Scientist: The surface this nanobody covers, on an SH3 domain-containing protein from Actinomycetota, combines a cluster of aromatic side chains with loops bearing acidic residues.

The target is MDPRGAAGGNHVLTCRIIHDHVASYPDAPVFSAGEELTVESRETVWEGWVWCVNREGRGAWVPEGFVTRRGGVCTALRDYDSSELNVRAGDVVEVHEEAAGWLWCRDREGRWGWIPAFCTERREA

The starting nanobody is QVKLEESGGGSVQAGGSLRLSCAASGHTISYNVVGWFRQVPGKEREGVARILPVLDRTWYADSVRDRFTISQDNAKNTVYLQMNSLKLEDTAIYYCTLLPLPGLVYTEDDYVWGQGTQVTVSS

Predicted starting complex, target first:
Amino acid sequence: MDPRGAAGGNHVLTCRIIHDHVASYPDAPVFSAGEELTVESRETVWEGWVWCVNREGRGAWVPEGFVTRRGGVCTALRDYDSSELNVRAGDVVEVHEEAAGWLWCRDREGRWGWIPAFCTERREA
Amino acid sequence: QVKLEESGGGSVQAGGSLRLSCAASGHTISYNVVGWFRQVPGKEREGVARILPVLDRTWYADSVRDRFTISQDNAKNTVYLQMNSLKLEDTAIYYCTLLPLPGLVYTEDDYVWGQGTQVTVSS
């Protein structure tokens, strides 16, 4: 069952890409549930995201709802992959999760990544 | 190539208003962050206001909040900065900027900059 599926449906939700997206970070880190991260102040145009750095010094933007925060220290509430997905207008992707205006998607070649919701026909207001 | 053309700068007395325009060519503004930075000679550039047109989402520096309004006209591929209640400290060179569709990570090197337009506020 797709956790983001339509009510009562058993099929994966899909949507069409209406604007290209190019992944902005080529070596995106993965964080594990329970991993302790350091929150660093960093400006972004993306509301609802925080910059988190692991013990190896690798940083990524993380949806605020995926971490717990106490001052400059936070803990990942779940496994998190910060990868972005390269897509072109006209592509069709599976939509598996939404967070803070971005969609966690899978392309037809089995690659996973985040894309902005406004790049899809399924825009988020 | 994206090119930015600013207009609308000039001189005005304190308490007055000006409207800056930034017309983009080469690409639609819809999916890009467009905005304004300003610079007083001898000081660092500072952000003034930004808009992401596809979401109609705006950001303002605290120093201009409630006095300046950024807006868009997608048909003209243009962004406007309405500057009301102008103060002496608003005197600066105002630069239109465009950040091509940002991913989660971006830097200041990604911005396209206009040539700048002078705004002078006098008492």

How do they meet, numbering each chain sequentially?

Colleague: The binder's CDR3 lays L104 among target W46, W49, W61 and W102. CDR1 and CDR2 cover target H19, V45 and F118, and binder R50 and R57 form salt bridges with target E43 and E47. Every structure and outcome here is computed, not measured.

Scientist: Is Y31R with Y106F deleterious to binding?

Colleague: Yes, severely so in the prediction, which yields no reliable complex. In the parent sequence, Y31 of CDR1 rests against target H19 and F118, and Y106 of CDR3 hydrogen-bonds to the backbone of target V45. The swaps remove an aromatic ring and a hydroxyl respectively, and either loss could matter.

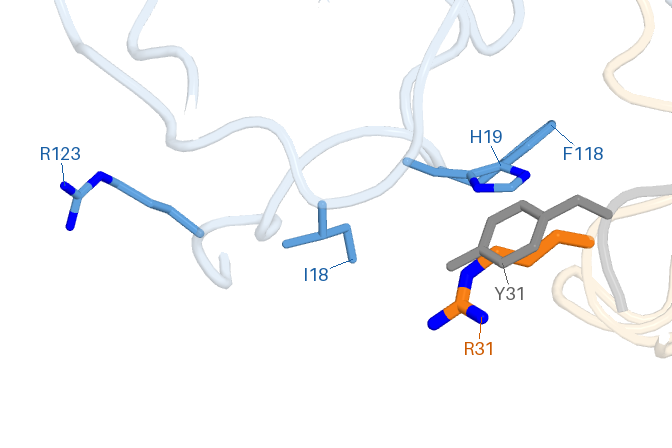
Y31R near target H19 and F118, with the old side chain gray, the new one orange and target residues blue. Dashes in these pictures mark polar contacts in a single prediction; some don't hold up in repeat predictions, and the text doesn't count them.

Scientist: What's the likely effect of V54T, R57F, P102S and L104R?

Colleague: Likely a large loss, with no trustworthy placement of the binder. The swaps put a charge at L104's aromatic site, remove R57's partnership with target E47, make the contact with target F118 more polar and loosen CDR3. Their shares can't be separated.

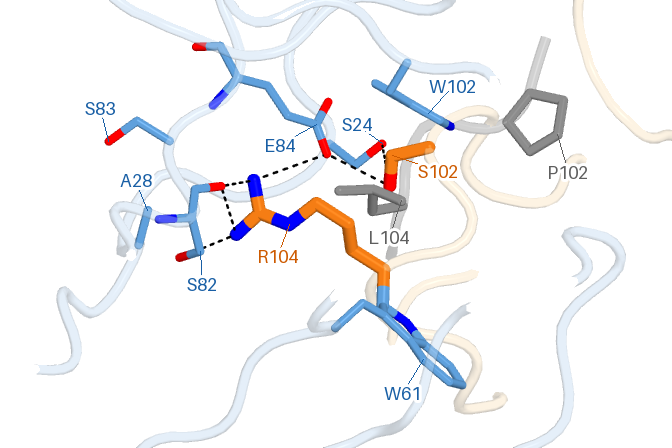
L104R and P102S near target S24, W61, E84 and W102.

Scientist: Is the variant with L104R and V105Q predicted to bind more strongly?

Colleague: No, it appears to bind more weakly. R104 keeps a backbone hydrogen bond to target W61 but leaves the tryptophans for Y25. Q105 lies against target Y25 and W51 without valine's backbone bond to S24, and binder R57 loses its salt bridge. The vacated hydrophobic site is a plausible cause.

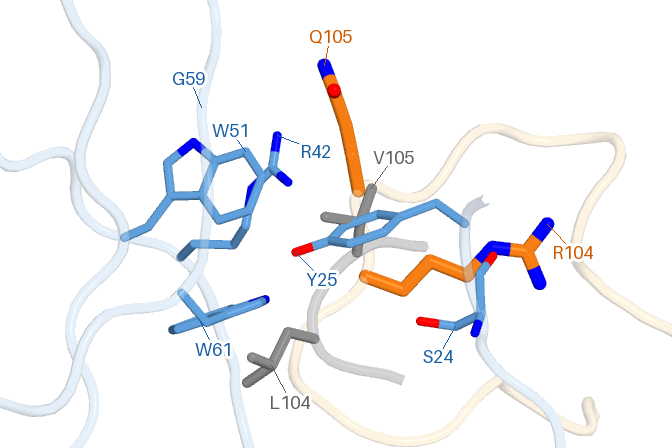
L104R and V105Q near target S24, Y25, W51 and W61, with the old binder laid onto the new pose.

Scientist: Does R50A with L101R harm binding?

Colleague: Yes, the predicted loss is large, and the binder's position is uncertain. Alanine cannot replace R50's salt bridge to target E43, and arginine brings charge where L101 meets the nonpolar target F118 and C119.

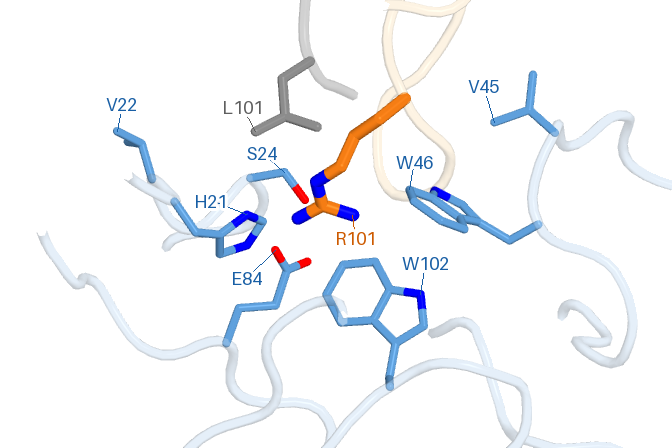
L101R near target H21, V22 and W46, with the variant laid onto the earlier pose.

Scientist: What would Y31I, V33L, L101Y and G103D do?

Colleague: Likely weaken binding. I31 and L33 keep their predecessors' partners, while Y101 moves to target D20, H21 and V22. D103 hydrogen-bonds to target S24 but sits near E84, where like charges may repel. Binder L104 also loses its bond to S24, and Y106 its bond to V45.

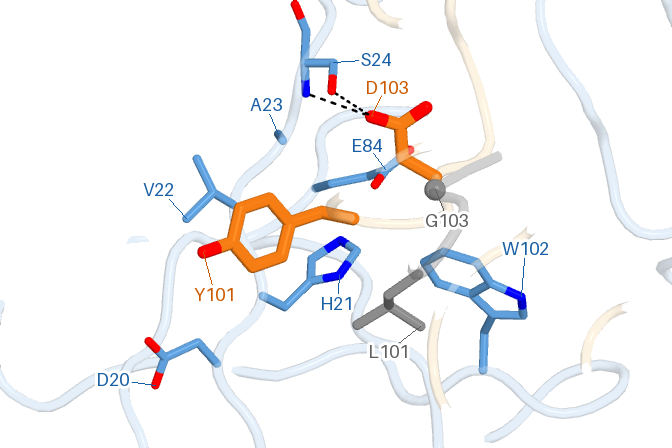
G103D and L101Y near target D20, H21, V22, S24 and E84.

Scientist: Do Y31P, R50P, W59N and L101F give stronger predicted binding?

Colleague: No, it appears far weaker, with no dependable pose. The binder gives up the side chains that meet target H19 and E43, along with W59's ring against target V45. Prolines also restrict the backbone and cannot donate its hydrogen bonds, so they may distort CDR1 and CDR2.

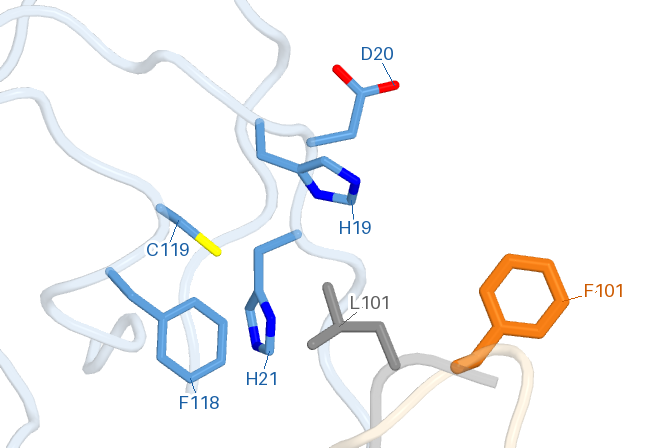
L101F near target H19, H21 and F118, with the variant laid onto the earlier pose.

Scientist: Is V33P with L52Y deleterious?

Colleague: Yes, heavily, according to the model, which cannot place it convincingly. Binder V33 normally touches target V45, and L52 touches target F118. Proline might disturb the base of CDR1, or tyrosine might be too bulky for that spot.

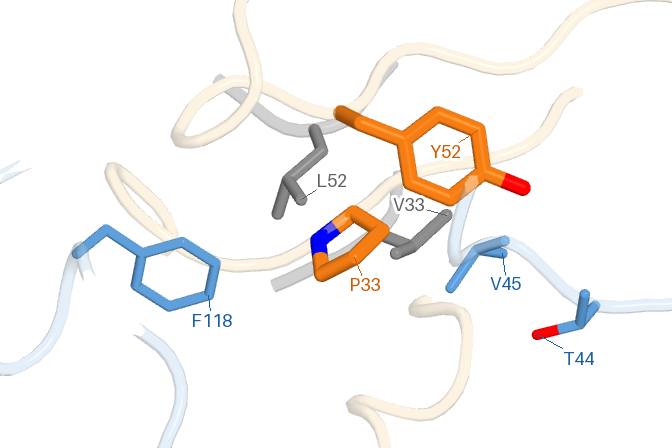
L52Y and V33P near target T44, V45 and F118, with the variant laid onto the earlier pose.

Scientist: What's the likely effect of R50L, G103R, L104V and V105P?

Colleague: Likely a loss, and the binder shifts. R103 gains a salt bridge to target E84, but L50 can only lean on E43. The shorter V104 retains just W61 of the target's tryptophans, and P105 loses the backbone bond to S24. New contacts around target E43 and V45 apparently don't compensate.

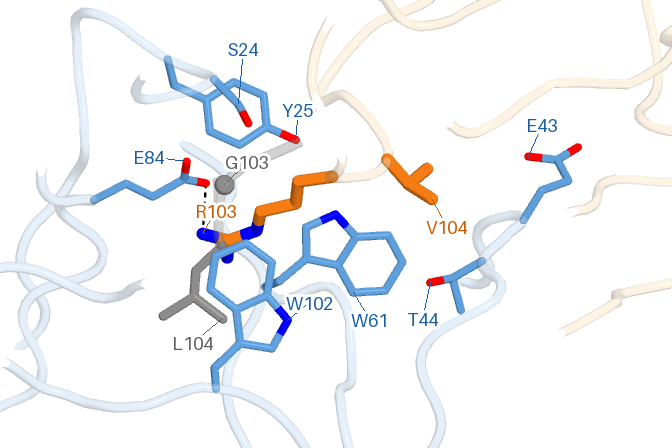
L104V and G103R near target Y25, W61, E84 and W102, with the old binder laid onto the new pose.

Scientist: Is Y31H with L104P predicted to bind more strongly?

Colleague: No, much more weakly, and no credible complex emerges. Histidine offers target H19 and F118 a smaller ring. L104's backbone hydrogen-bonds to target S24, W61 and E84, and proline would remove its amide hydrogen as well as its reach into the tryptophans.

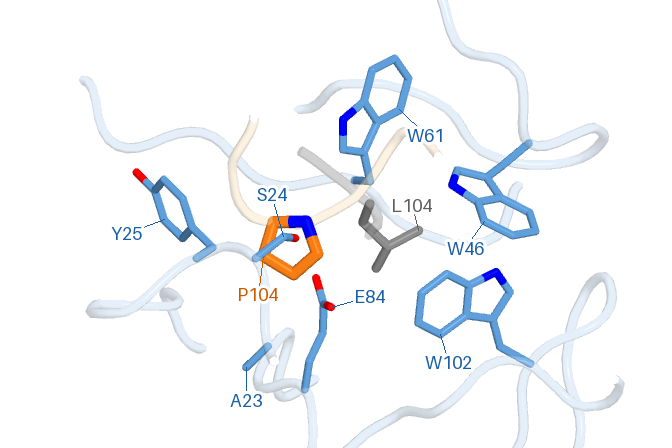
L104P near target S24, W46, W61 and E84, with the variant laid onto the earlier pose.

Scientist: Is L104P deleterious when paired with Y31F?

Colleague: Yes, again a large predicted loss with an unresolved pose. Phenylalanine keeps the ring that faces target H19 and F118, so suspicion falls on the shared proline, though neither variant keeps tyrosine's hydroxyl. The starting design remains the parent sequence.

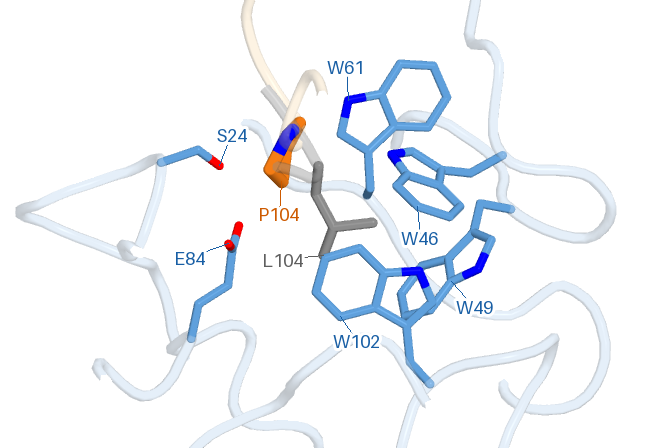
L104P among target W46, W49, W61 and W102, with the variant laid onto the earlier pose.

Scientist: What's the likely effect of R57S with V105T?

Colleague: Likely a gain, and both swaps enter the parent sequence. S57 trades the salt bridge with target E47 for a hydrogen bond to the backbone of V45. T105 keeps valine's backbone bond to target S24 and lies against both S24 and Y25. Binder L52, L55 and W59 gain contacts with target V45, W46 and E43 respectively, while L101 leaves F118 and Y106 comes off V45. A shorter residue at 57 may let CDR2 settle closer, but neither swap is isolated.

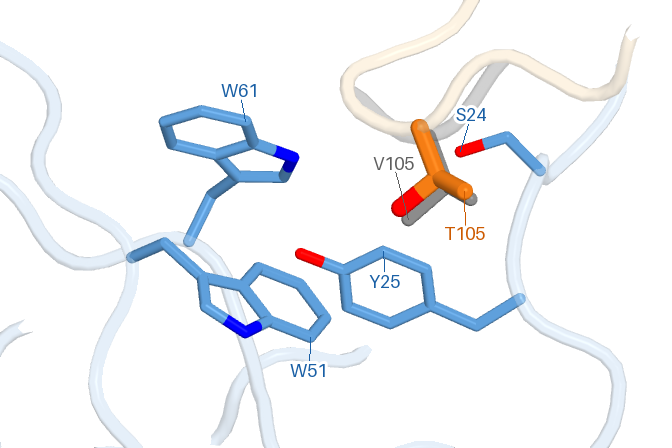
V105T near target S24, Y25, W51 and W61.

Scientist: Is a variant with I51V, L55P, P102V and G103L predicted to bind more strongly?

Colleague: No, it appears far weaker and has no reliable pose. Binder I51 and P102 only graze the target, but L55 rests on target W46 and F118, and G103's backbone bonds to W46. Proline would shrink the former contact, and leucine could crowd the latter.

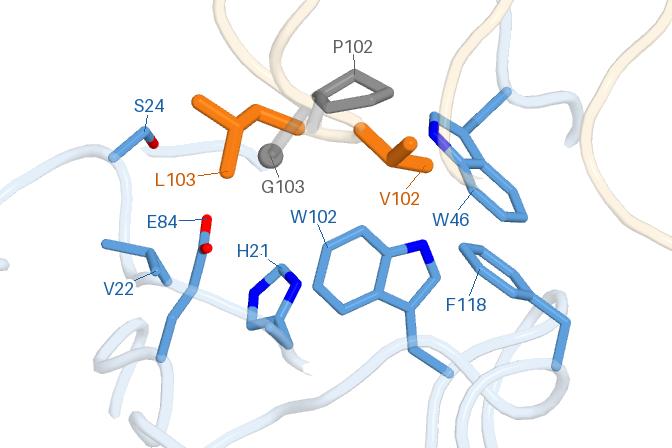
G103L and P102V near target H21, S24, W46 and W102.

Scientist: Are T28S, S57N, L101Y and T105V deleterious?

Colleague: No, they are predicted to be advantageous, and this becomes the parent sequence. N57 keeps the bond to target V45's backbone and also nestles against V45 and E47. Y101 lays its ring on target D20 and V22, where leucine only brushed H19. V105 keeps threonine's contacts, and position 28 makes no lasting ones. The added contact at 57 and 101 is the likeliest explanation. L101Y also appeared in a weaker variant, so its companions seem to matter.

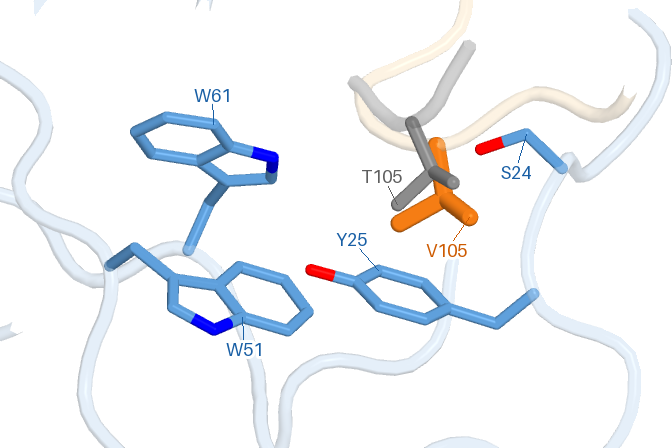
T105V near target S24, Y25, W51 and W61.

Scientist: What should we expect from Y31R, Y101F, L104F and Y106G?

Colleague: Likely a large loss. R31 still meets target H19 and F118 but lacks the hydrogen bond tyrosine now makes to H19. F101 keeps its partners, and G106 replaces a marginal contact. F104 stays among the tryptophans but loses its backbone bonds to target W61 and E84, and binder V105's bond switches from S24 to Y25. The bigger ring may push the loop out of alignment.

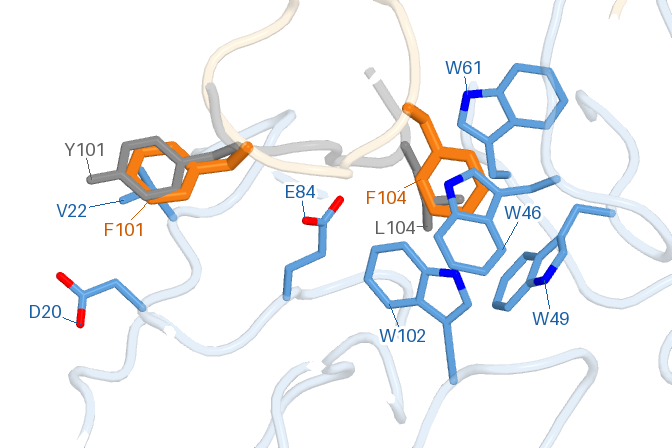
L104F and Y101F near target D20, V22, W46, W61 and W102.

Scientist: Does Y101N with Y106R appear to bind more strongly?

Colleague: No, far more weakly in the prediction. N101 hardly reaches the target, giving up the ring's contact with D20 and V22. R106 finds target Y25, but binder N57 loses E47 and P102 loses W46. This fits a useful role for the ring at 101, without proving it.

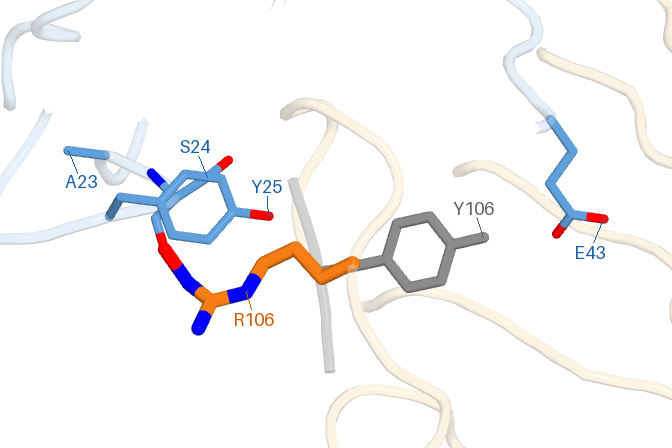
Y106R near target A23, S24, Y25 and E43.

Scientist: Is V33T with Y111L deleterious?

Colleague: Yes, the computed loss is large and the pose uncertain. The contacts don't explain it: binder V33 only skims target V45, and Y111 has no consistent partner. They may support the binder's own loops.

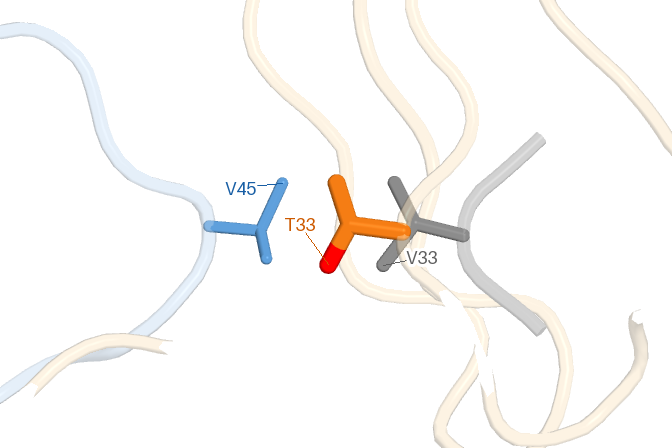
V33T beside target V45.

Scientist: What's the likely effect of Y31R with R50Y?

Colleague: Likely a large loss, with no convincing complex. Y31's ring and its bond to target H19 are removed, while R50 by now only grazes target E43 and V45. Every variant with Y31R fares badly, though each carries other swaps.

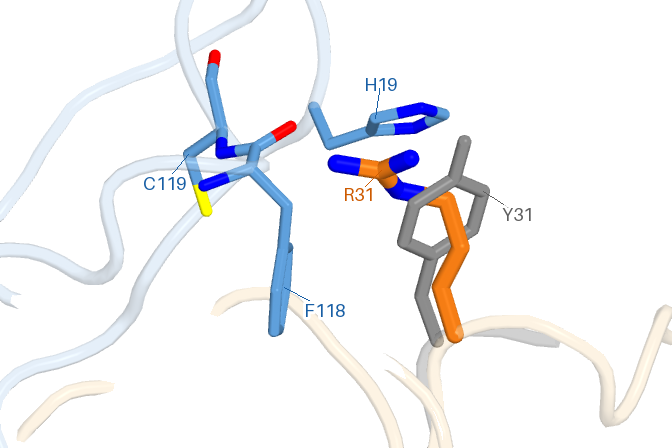
Y31R near target H19, F118 and C119, with the variant laid onto the earlier pose.

Scientist: Are N57S, P100V, Y101P and V105T predicted to strengthen binding?

Colleague: No, it appears much weaker. S57 keeps only the bond to target V45's backbone, P101 exchanges target D20 for H21, and T105 loses S24. Position 100 has no stable contact either way. S57 and T105 served in an earlier parent sequence, so moving the proline from 100 to 101 may be what unsettles CDR3.

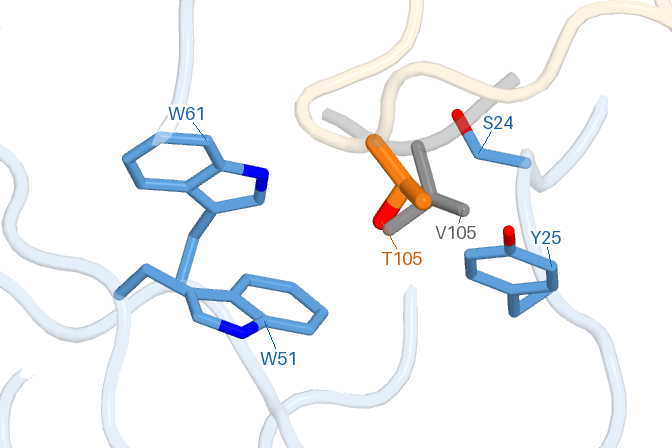
V105T beside target S24, Y25, W51 and W61.

Scientist: Which design comes out best overall?

Colleague: The one carrying T28S, R57N and L101Y relative to the start. It is predicted to bind far better, with a confidently modelled interface.

Its sequence is QVKLEESGGGSVQAGGSLRLSCAASGHSISYNVVGWFRQVPGKEREGVARILPVLDNTWYADSVRDRFTISQDNAKNTVYLQMNSLKLEDTAIYYCTLLPYPGLVYTEDDYVWGQGTQVTVSS

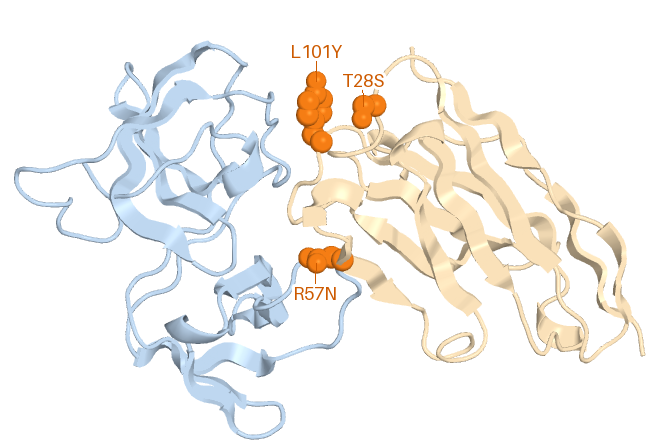
The final complex, with the target pale blue, the binder pale orange and side chains that differ from the start as orange spheres.

Scientist: So what does this target want from a binder?

Colleague: The predictions favor leucine at binder position 104, set among target Y25, W46, W49, W61 and W102, with its backbone bonded to S24, W61 and E84. Around it they favor proline at 102 against W46, glycine at 103, and valine or threonine at 105 beside S24 and Y25. Tyrosine suits 31, facing target H19 and F118, and 101, over D20 and V22.

In CDR2 they favor aliphatic side chains at 52, 54 and 55 across target V45, W46 and F118, and tryptophan at 59 against E43. At 57 they favor a compact polar residue such as asparagine that bonds to V45's backbone, with no need for a salt bridge to E47.

They disfavor new prolines in the binding loops, an acid near target E84, replacing Y31, and changing the size or charge of L104. Since the swaps all come in groups, each preference is an inference.